# Editing a minibinder against a Mucilaginibacter DUF2845 protein

The target is a DUF2845 domain-containing protein from Mucilaginibacter.

Target sequence: MKKYFFSTLMLLLVMASVASAQTKIDKYCQVLVGNNNYTLYLKKSSAKISFGDRKELFAPKDTTIFQQLKKVNSLTTETDVLNYMSQLGWSVVNIHAITNKWEVIYFKKEFDRSEFAQ

Starting binder sequence: FLEELRSMLENVESEDDIEAAFDMVVNTEKTTVDRILASGAPNAEDLADAVYDIANRLLDFLIRFAMEFQRLAEEEGEEGAARRMRERFRRLQ

Structure prediction before any mutation:
Amino acid sequence: MKKYFFSTLMLLLVMASVASAQTKIDKYCQVLVGNNNYTLYLKKSSAKISFGDRKELFAPKDTTIFQQLKKVNSLTTETDVLNYMSQLGWSVVNIHAITNKWEVIYFKKEFDRSEFAQ
Amino acid sequence: FLEELRSMLENVESEDDIEAAFDMVVNTEKTTVDRILASGAPNAEDLADAVYDIANRLLDFLIRFAMEFQRLAEEEGEEGAARRMRERFRRLQ
Repeated sequence: MKKYFFSTLMLLLVMASVASAQTKIDKYCQVLVGNNNYTLYLKKSSAKISFGDRKELFAPKDTTIFQQLKKVNSLTTETDVLNYMSQLGWSVVNIHAITNKWEVIYFKKEFDRSEFAQ
Repeated sequence: FLEELRSMLENVESEDDIEAAFDMVVNTEKTTVDRILASGAPNAEDLADAVYDIANRLLDFLIRFAMEFQRLAEEEGEEGAARRMRERFRRLQ
């Protein structure tokens, strides 16, 4: 009697966990960061975020997320870019050095699928 | 502007030329957006958004161009990579 009760409870917990995972989706964005090593004392950074070319692939129902994320473009250091994106719940996926000055940082964040039109 | 970018990539010789192309796109986008927003034109924000999106498409191309240059430079050296990238870019046009 207790044995079947615990087994049934564990199965229900597993099924609930699986169902919850199926409602989540990862979304990605890209931030191009320009760093100038010649100005370490007065570091000037150029940052520019991109959500991809195909707008239907990144179509949040709440479009204010774009203005919120585009504020990263005004930040002057790579560390500020990383911390600002982290504050908004985005994690670094990869950093590619493109030139001595330019690098690209890929971020991801987990969303509920219901937050996106697709 | 696009003619200048095209000329830079047709004549690429080193990673420094690619860096200059990034600088030019980023600076041109910022200057163009600032001019549009200062103009007071109807739909200035929509026009600025279009410029922003065009710049992103150009930068995405430059990222791929730079990554391929780096890959070729590891195999054939910087001069060899530059020759191969100049030829590939001309074929894409």

All structures and binding outcomes here are computer predictions, not measurements.

Round 1. The binder edits are Glu15 to Lys, Ile18 to Val and Glu29 to Tyr in helix 2, and Leu59 to Met in helix 3. Glu15 rests against target Thr99, which Ile18 grazes; Glu29 meets target Lys48, and Leu59 lies against Leu32 and Lys48. Incorporating these edits is predicted to reduce affinity sharply, so the starting design is still the current lead. The variant has no reliable placement on the target, and no single edit can be blamed.

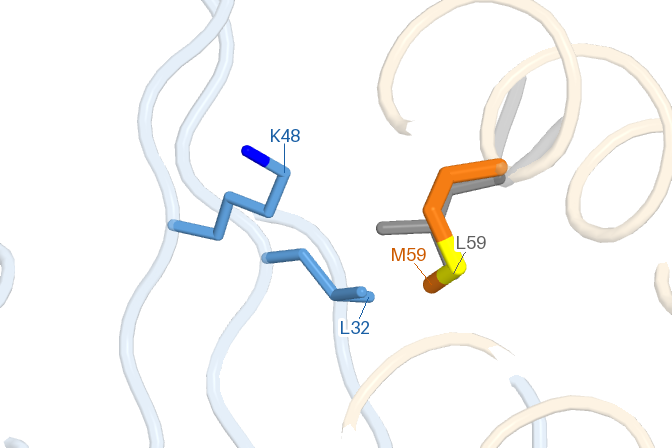
Leu59 to Met, overlaid on the earlier pose near target Leu32 and Lys48, with the old side chain gray, the new one orange and target residues blue. Throughout, dashed lines are the polar contacts of just the one model drawn; a bond that most other predictions lack is treated as absent in the text.

Round 2. The binder takes Phe22 to Val, Asp23 to Ser, Glu29 to Gln and Ala55 to Tyr. Phe22 nestles against target Leu32, Ile98 and Trp102, while Asp23 forms a salt bridge with Lys101 and a hydrogen bond with Trp102. Glu29 and, faintly, Ala55 touch target Lys48. Swapping these in is expected to leave a far weaker binder. No dependable complex emerges, but lost hydrophobic coverage and a lost charge pair are plausible costs.

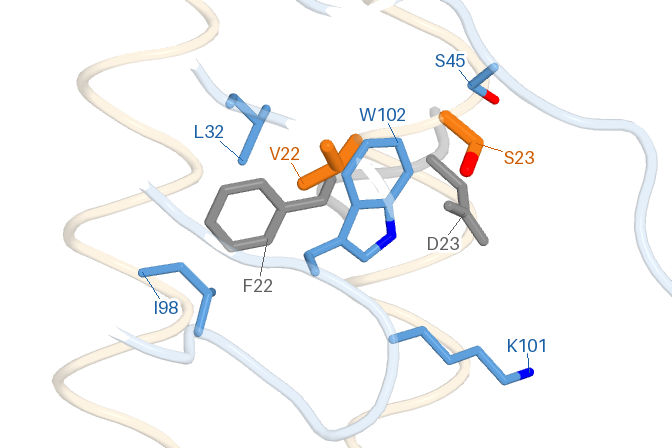
Phe22 to Val and Asp23 to Ser, with target Leu32, Ser45, Ile98, Lys101 and Trp102.

Round 3. The edits are Glu15 to Val, Ile18 to Lys, Phe22 to Leu and Tyr52 to Gln. The first two sites face target Thr99, and Phe22 covers the hydrophobic patch. Tyr52, in helix 3, touches target Lys48, Ile49, Lys70 and Asn73. With these edits, the modelled binder holds the target less firmly. Lys18 gains a hydrogen bond to the target's Ile98 backbone, but Leu22 misses Leu32 and Gln52 reaches only Lys70, losses that may outweigh the gain.

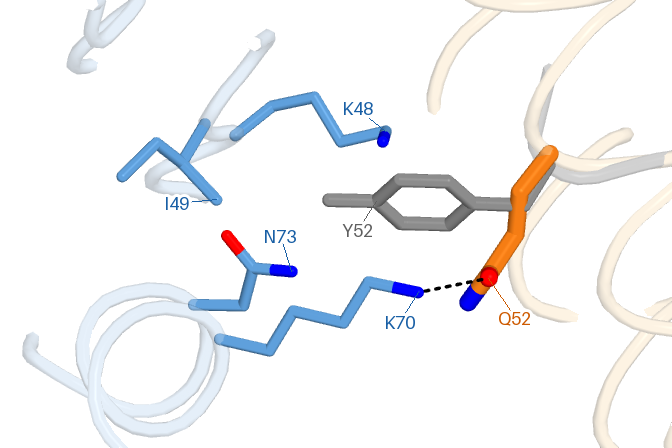
Tyr52 to Gln, with target Lys48, Ile49, Lys70 and Asn73.

Round 4. Phe22 to Lys, at the hydrophobic patch, comes with Asn56 to His, Arg57 to Lys and Ala66 to Thr in helix 3. Asn56 contacts target Lys48 and Ser50, Arg57 pairs with target Asp53, and Ala66 brushes target Ile98. The prediction for this set: probably a much worse binder. Its position on the target is uncertain, though burying a lysine's charge among nonpolar groups is usually expensive.

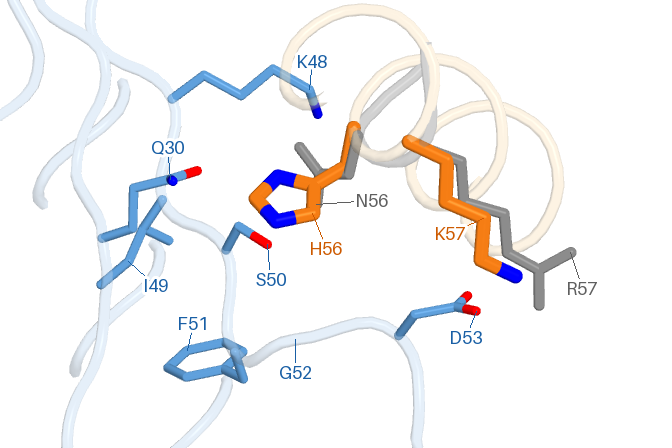
Asn56 to His and Arg57 to Lys, overlaid on the earlier pose near target Lys48, Ser50 and Asp53.

Round 5. The only edit is Ile18 to Ser, at a site that just grazes target Thr99. With it applied, predicted binding is greatly reduced, and no convincing bound arrangement remains. So slight a contact does not explain the result. Perhaps isoleucine supports the binder's own helical packing in a way that small, polar serine cannot.

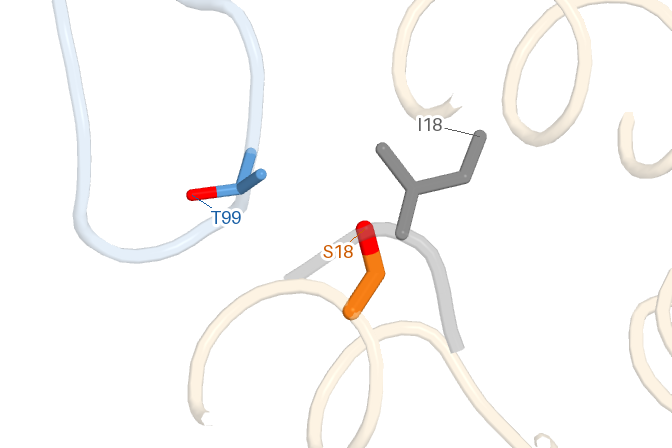
Ile18 to Ser, with target Thr99.

Round 6. Phe22 to Tyr adds a hydroxyl to the binder ring that sits against target Leu32, Ile98 and Trp102. Computed binding by this variant trails far behind that of the current lead. There is no trustworthy complex to inspect, but the hydroxyl may crowd the site or be buried without a hydrogen-bond partner.

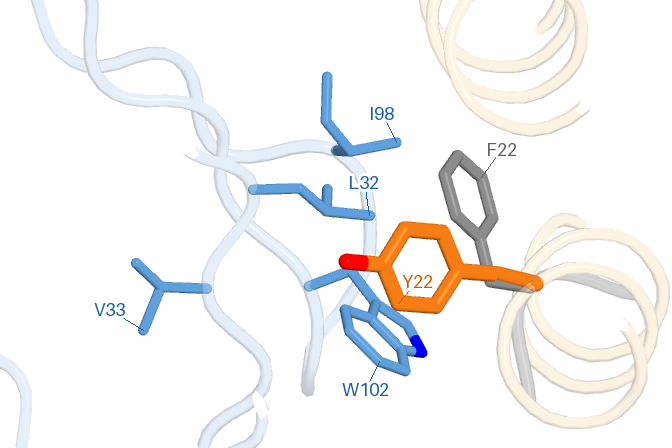
Phe22 to Tyr, overlaid on the earlier pose near target Leu32, Val33, Ile98 and Trp102.

Round 7. Helix 2 receives Glu19 to Met, Phe22 to Met, Asp23 to Glu and Lys30 to Asn. Glu19 hydrogen-bonds to target Thr99 and the Lys101 backbone, Phe22 and Asp23 share target Trp102, and Lys30 skims target Ser46. Incorporating these edits is predicted to lower affinity greatly. The variant cannot be placed with confidence. Methionine cannot reproduce Glu19's hydrogen bonds, which is one possible cause among several.

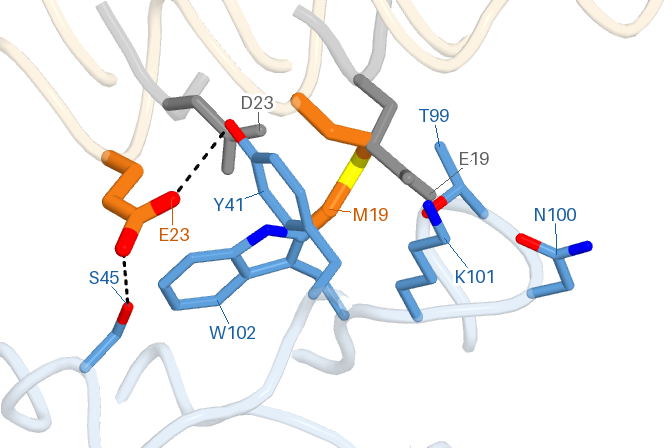
Glu19 to Met and Asp23 to Glu, with target Thr99, Asn100, Lys101 and Trp102.

Round 8. The edits are Glu19 to Phe, Glu29 to Asn, Asp49 to Gly and Arg57 to Val. Glu19 grips the target's Thr99 loop, Glu29 meets target Lys48, Asp49 grazes target Lys70, and Arg57 pairs with target Asp53. Swapping these in is expected to give a much weaker binder. No clear binding mode appears; stripping so many charged groups from this face may spoil its polar match to the target.

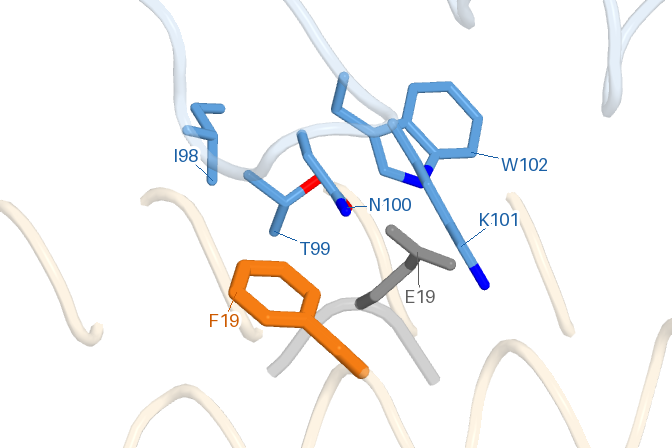
Glu19 to Phe, with target Ile98 through Trp102.

Round 9. The binder takes Glu19 to Arg, Phe22 to Leu, Lys30 to Arg and Leu59 to Asn. Glu19 lies against target Thr99 and Lys101, Phe22 and Leu59 both cover target Leu32, and Lys30 is near target Ser46. With these edits, the binder is predicted to hold the target far less firmly. Its placement is unresolved, but Arg19 could repel target Lys101, and Leu32 could lose hydrophobic cover.

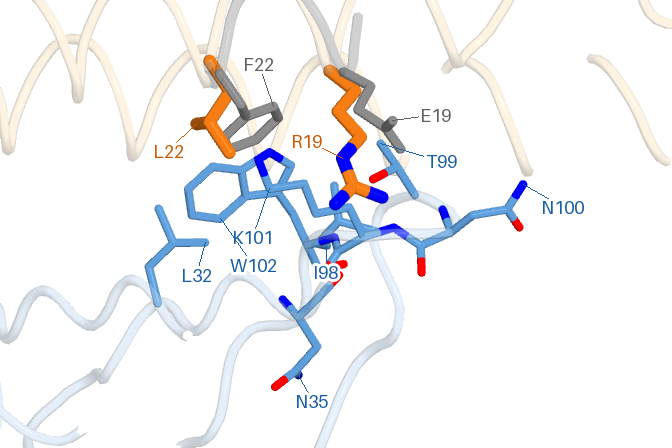
Glu19 to Arg and Phe22 to Leu, overlaid on the earlier pose near target Leu32, Ile98, Thr99, Lys101 and Trp102.

Round 10. Leu59 to Phe enlarges the helix 3 side chain lying against target Leu32 and Lys48. The computed verdict: probably a worse binder. The new contacts cannot be read reliably. Since both residues are hydrophobic, the trouble may be the shape of the rigid ring.

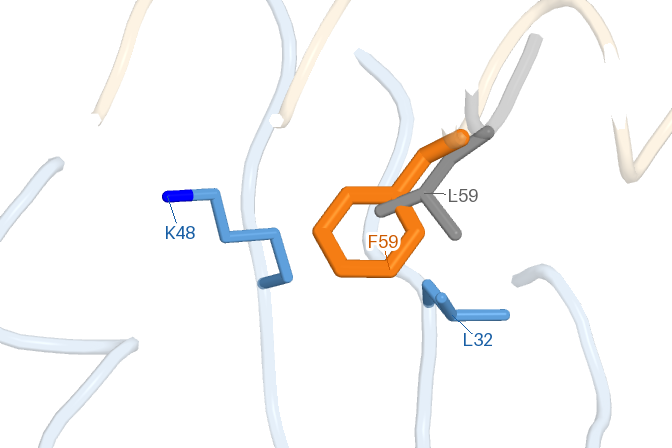
Leu59 to Phe, with target Leu32 and Lys48.

Round 11. The edits are Glu19 to Asp, Phe22 to Met, Asp53 to Tyr and Ala55 to Ser. Glu19 and Phe22 engage the target's Thr99 loop and hydrophobic patch, binder Asp53 pairs with target Lys55, and Ala55 grazes target Lys48. With these applied, predicted binding is roughly maintained, and the current lead stays. Asp19 keeps the hydrogen bond to Thr99, and Met22 covers Leu32 and Trp102. Tyr53 leans on target Asp53, while binder Asp49 takes over the Lys55 salt bridge, so gains and losses may cancel.

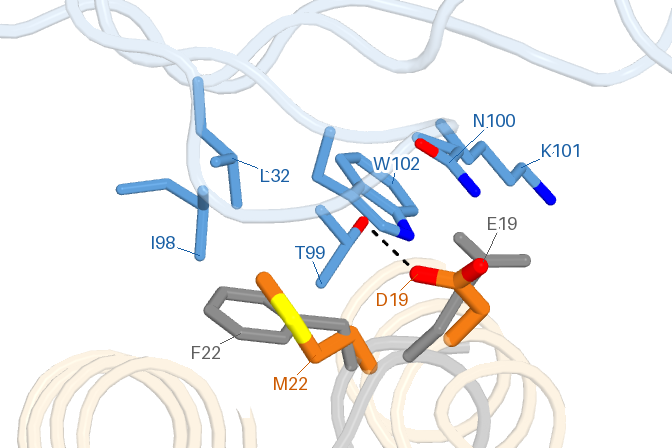
Glu19 to Asp and Phe22 to Met, with target Leu32 and Ile98 through Trp102.

Round 12. The binder takes Lys30 to Asp, Tyr52 to Leu, Arg64 to Asn and Gln70 to Arg. Lys30 skims target Ser46, and Tyr52 touches target Lys48, Ile49, Lys70 and Asn73. Arg64 has no lasting target contact, while Gln70 hydrogen-bonds to the target backbone at Ala97 and Ile98. Computed binding far surpasses that of the current lead, and this variant replaces it. Asp30 hydrogen-bonds to target Ser46 and forms a salt bridge with Lys48, Leu52 rests on target Lys70, and Arg70 reaches target Ile98 and Thr99. Putting an acid beside a lysine-rich stretch of the target is an appealing explanation, although no edit is tested alone.

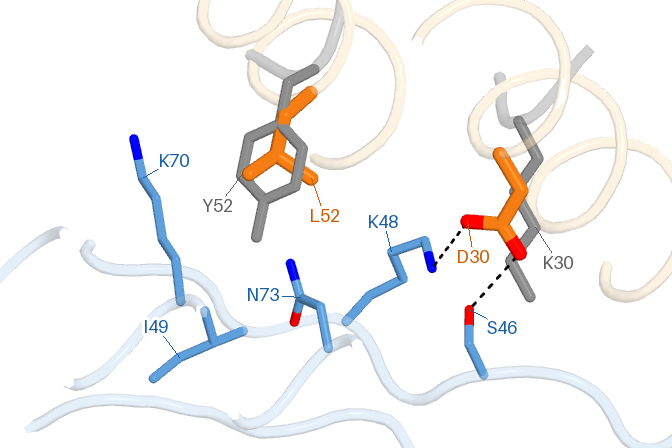
Tyr52 to Leu and Lys30 to Asp, with target Ser46, Lys48, Ile49, Lys70 and Asn73.

Round 13. The edits are Glu15 to Asp, Glu29 to Lys, Asp53 to Ile and Arg57 to Phe. Glu15 touches target Thr99, binder Glu29 and Asp53 form salt bridges with target Lys48 and Lys55 respectively, and Arg57 now only grazes target Asp53. Incorporating the set is predicted to cut affinity steeply. No reliable complex results. The edits remove both acids from those bridges and put a positive charge near Lys48, which probably contributes.

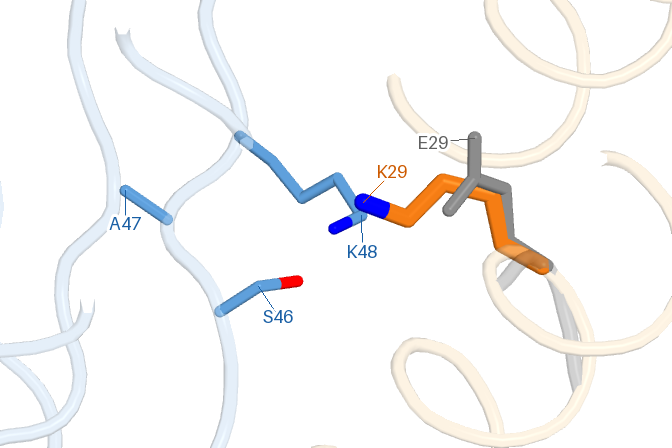
Glu29 to Lys, overlaid on the earlier pose near target Ser46, Ala47 and Lys48.

Round 14. Glu29 to Asn and Asp53 to Ala change the same two binder acids, alongside Asn56 to Phe and Ala66 to Glu. Asn56 hydrogen-bonds to the target's Ile49 backbone and touches Ser50, while Ala66 brushes target Ile98. Swapping these in is expected to leave a far weaker binder. The bound geometry is uncertain, but lost polar partners and a new charge beside nonpolar Ile98 could both matter.

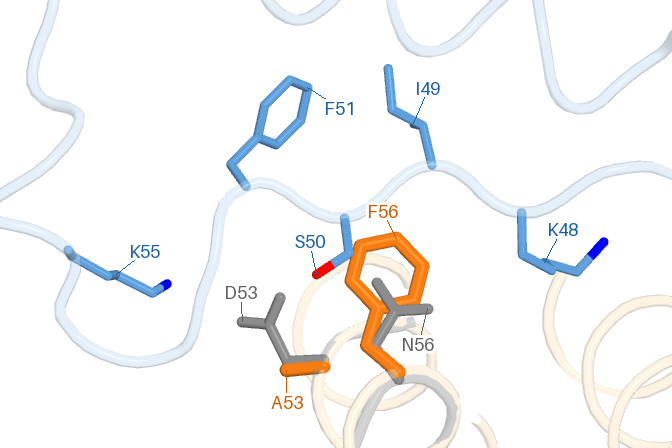
Asn56 to Phe and Asp53 to Ala, overlaid on the earlier pose near target Lys48, Ile49, Ser50 and Lys55.

Round 15. The single edit is Leu59 to Arg, where the leucine contacts target Leu32 and Lys48. With it, the modelled binder holds the target much less firmly. Arg59 keeps both neighbours, but binder Val26 loses target Lys48, Asp30 loses its hydrogen bond to target Ser46, and Asp49 loses a salt bridge to target Lys70. In this setting, the long, positive side chain may shift the interface at a cost that new contacts from binder Asn56 and Arg57 do not repay.

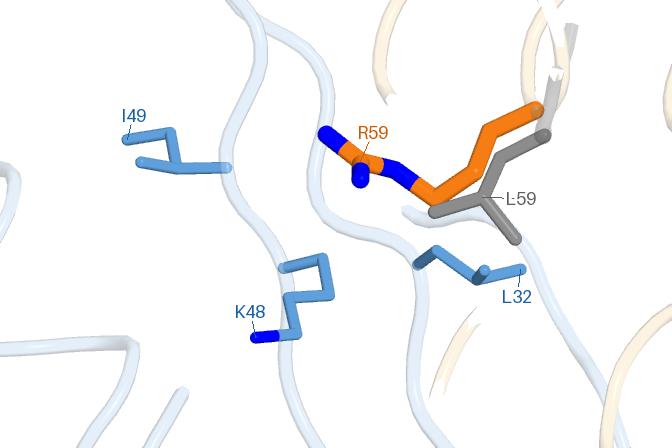
Leu59 to Arg, with target Leu32, Lys48 and Ile49.

Round 16. Phe22 to Met, on its own, replaces the binder ring lying against target Leu32, Ile98 and Trp102. The prediction: probably a better binder, and it becomes the current lead. Met22 retains all three partners, and binder Ile63 gains contact with target Ile98, although Arg70 gives up some contacts. A flexible nonpolar chain may fit this patch more comfortably than a ring. The accompanying edits, or the different background, may have masked that benefit in rounds 7 and 11.

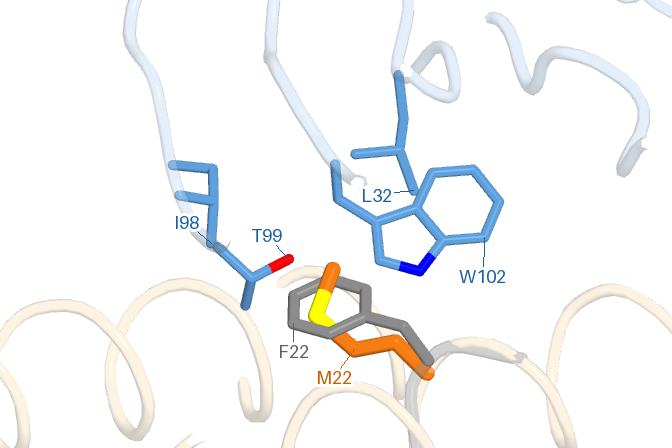
Phe22 to Met, with target Leu32, Ile98, Thr99 and Trp102.

Round 17. Ala66 to Leu enlarges a helix 3 residue that lightly touches target Ile98 and Thr99. With this edit applied, computed binding is greatly reduced, and the binder has no convincing placement. A light contact need not mean spare room: alanine may sit where a larger side chain would push the surfaces apart.

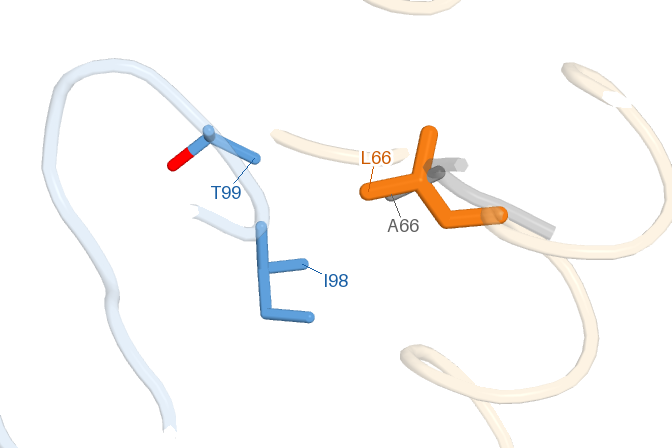
Ala66 to Leu, with target Ile98 and Thr99.

Round 18. Ala41 to Leu, in a binder loop, joins Arg57 to Pro, Leu59 to Arg and Phe69 to Tyr in helix 3. Ala41 and Phe69 make no sustained target contact, Arg57 grazes target Asp53, and Leu59 lies against target Leu32 and Lys48. Predicted binding surpasses that of the current lead, so all four edits carry forward. Arg59 touches only Lys48, and the other new residues have no steady target partner. Binder Asn27 and Asp30 gain hydrogen bonds to target Ser45 and the Ser46 backbone, while Met22 loses Ile98 and Glu29 loses its salt bridge. Arg59 alone was harmful in round 15, so context seems to matter. Proline might reshape the helix, or removing Arg57 might offset the added charge, but the contacts do not settle it.

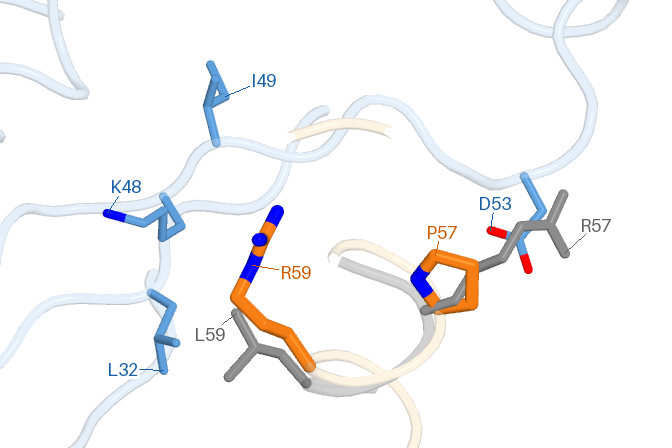
Leu59 to Arg and Arg57 to Pro, with target Leu32, Lys48, Ile49 and Asp53.

Round 19. The edits are Glu15 to Asp, Asp23 to Asn, Ile63 to Leu and Arg70 to Phe. Glu15 contacts target Thr99 and Asn100, Asp23 engages Lys101 and Trp102, and Ile63 covers Leu32, Ile98 and Val104. Arg70 hydrogen-bonds to the target backbone from Ala97 to Thr99. Incorporating these edits is predicted to reduce affinity severely. Asp15 hardly reaches its partners, Asn23 loses the salt bridge, Leu63 misses Leu32, and Phe70 keeps its packing without the hydrogen bonds. These losses probably add up.

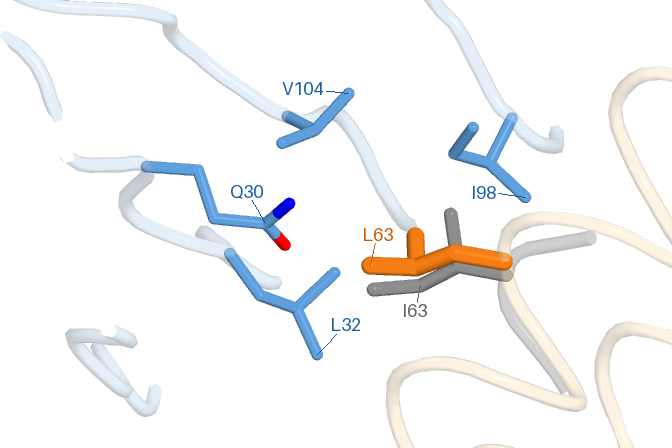
Ile63 to Leu, with target Gln30, Leu32, Ile98 and Val104.

The best design overall comes from round 18 and is predicted to bind far better than the start. It carries Lys30 to Asp, Tyr52 to Leu, Arg64 to Asn and Gln70 to Arg from round 12, Phe22 to Met from round 16, and Ala41 to Leu, Arg57 to Pro, Leu59 to Arg and Phe69 to Tyr from round 18.

Final binder sequence: FLEELRSMLENVESEDDIEAAMDMVVNTEDTTVDRILASGLPNAEDLADAVLDIANPLRDFLINFAMEYRRLAEEEGEEGAARRMRERFRRLQ

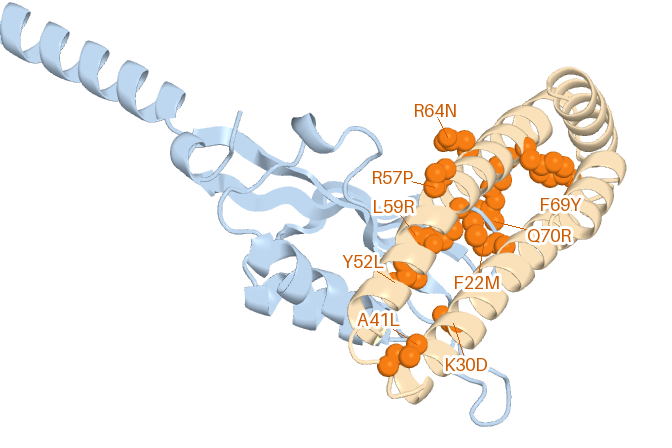
The whole final complex, with the target pale blue, the binder pale orange and side chains that differ from the start as orange spheres.

The predictions favor a closely fitted nonpolar centre over target Leu32, Ile98, Trp102 and Val104, supplied by binder Met22, Val26, Ile63, Ala66 and Met67. Single edits give the clearest guidance: at position 22, methionine is preferred to phenylalanine and tyrosine fares badly, while at position 66 alanine is much preferred to leucine.

Around that centre, they favor acids facing the target's lysines: binder Asp23 with Lys101, Asp30 with Lys48, and Asp49 with Lys70. Binder Glu15, Glu19 and Arg70 provide hydrogen bonds along target Ala97 to Lys101, and Asn27 and Asn56 reach target Ser45 and Ser50. These preferences rest on modelled contacts and combined edits, so each residue's share is uncertain.

The predictions argue against polar groups or extra bulk in the nonpolar centre, and against removing or reversing the surrounding acids. They also caution against replacing binder Ile18 with a small polar residue, despite its faint target contact. Position 59 needs to be judged together with the rest of the binder, since leucine beats phenylalanine and arginine in single edits, and arginine is carried forward only alongside other changes.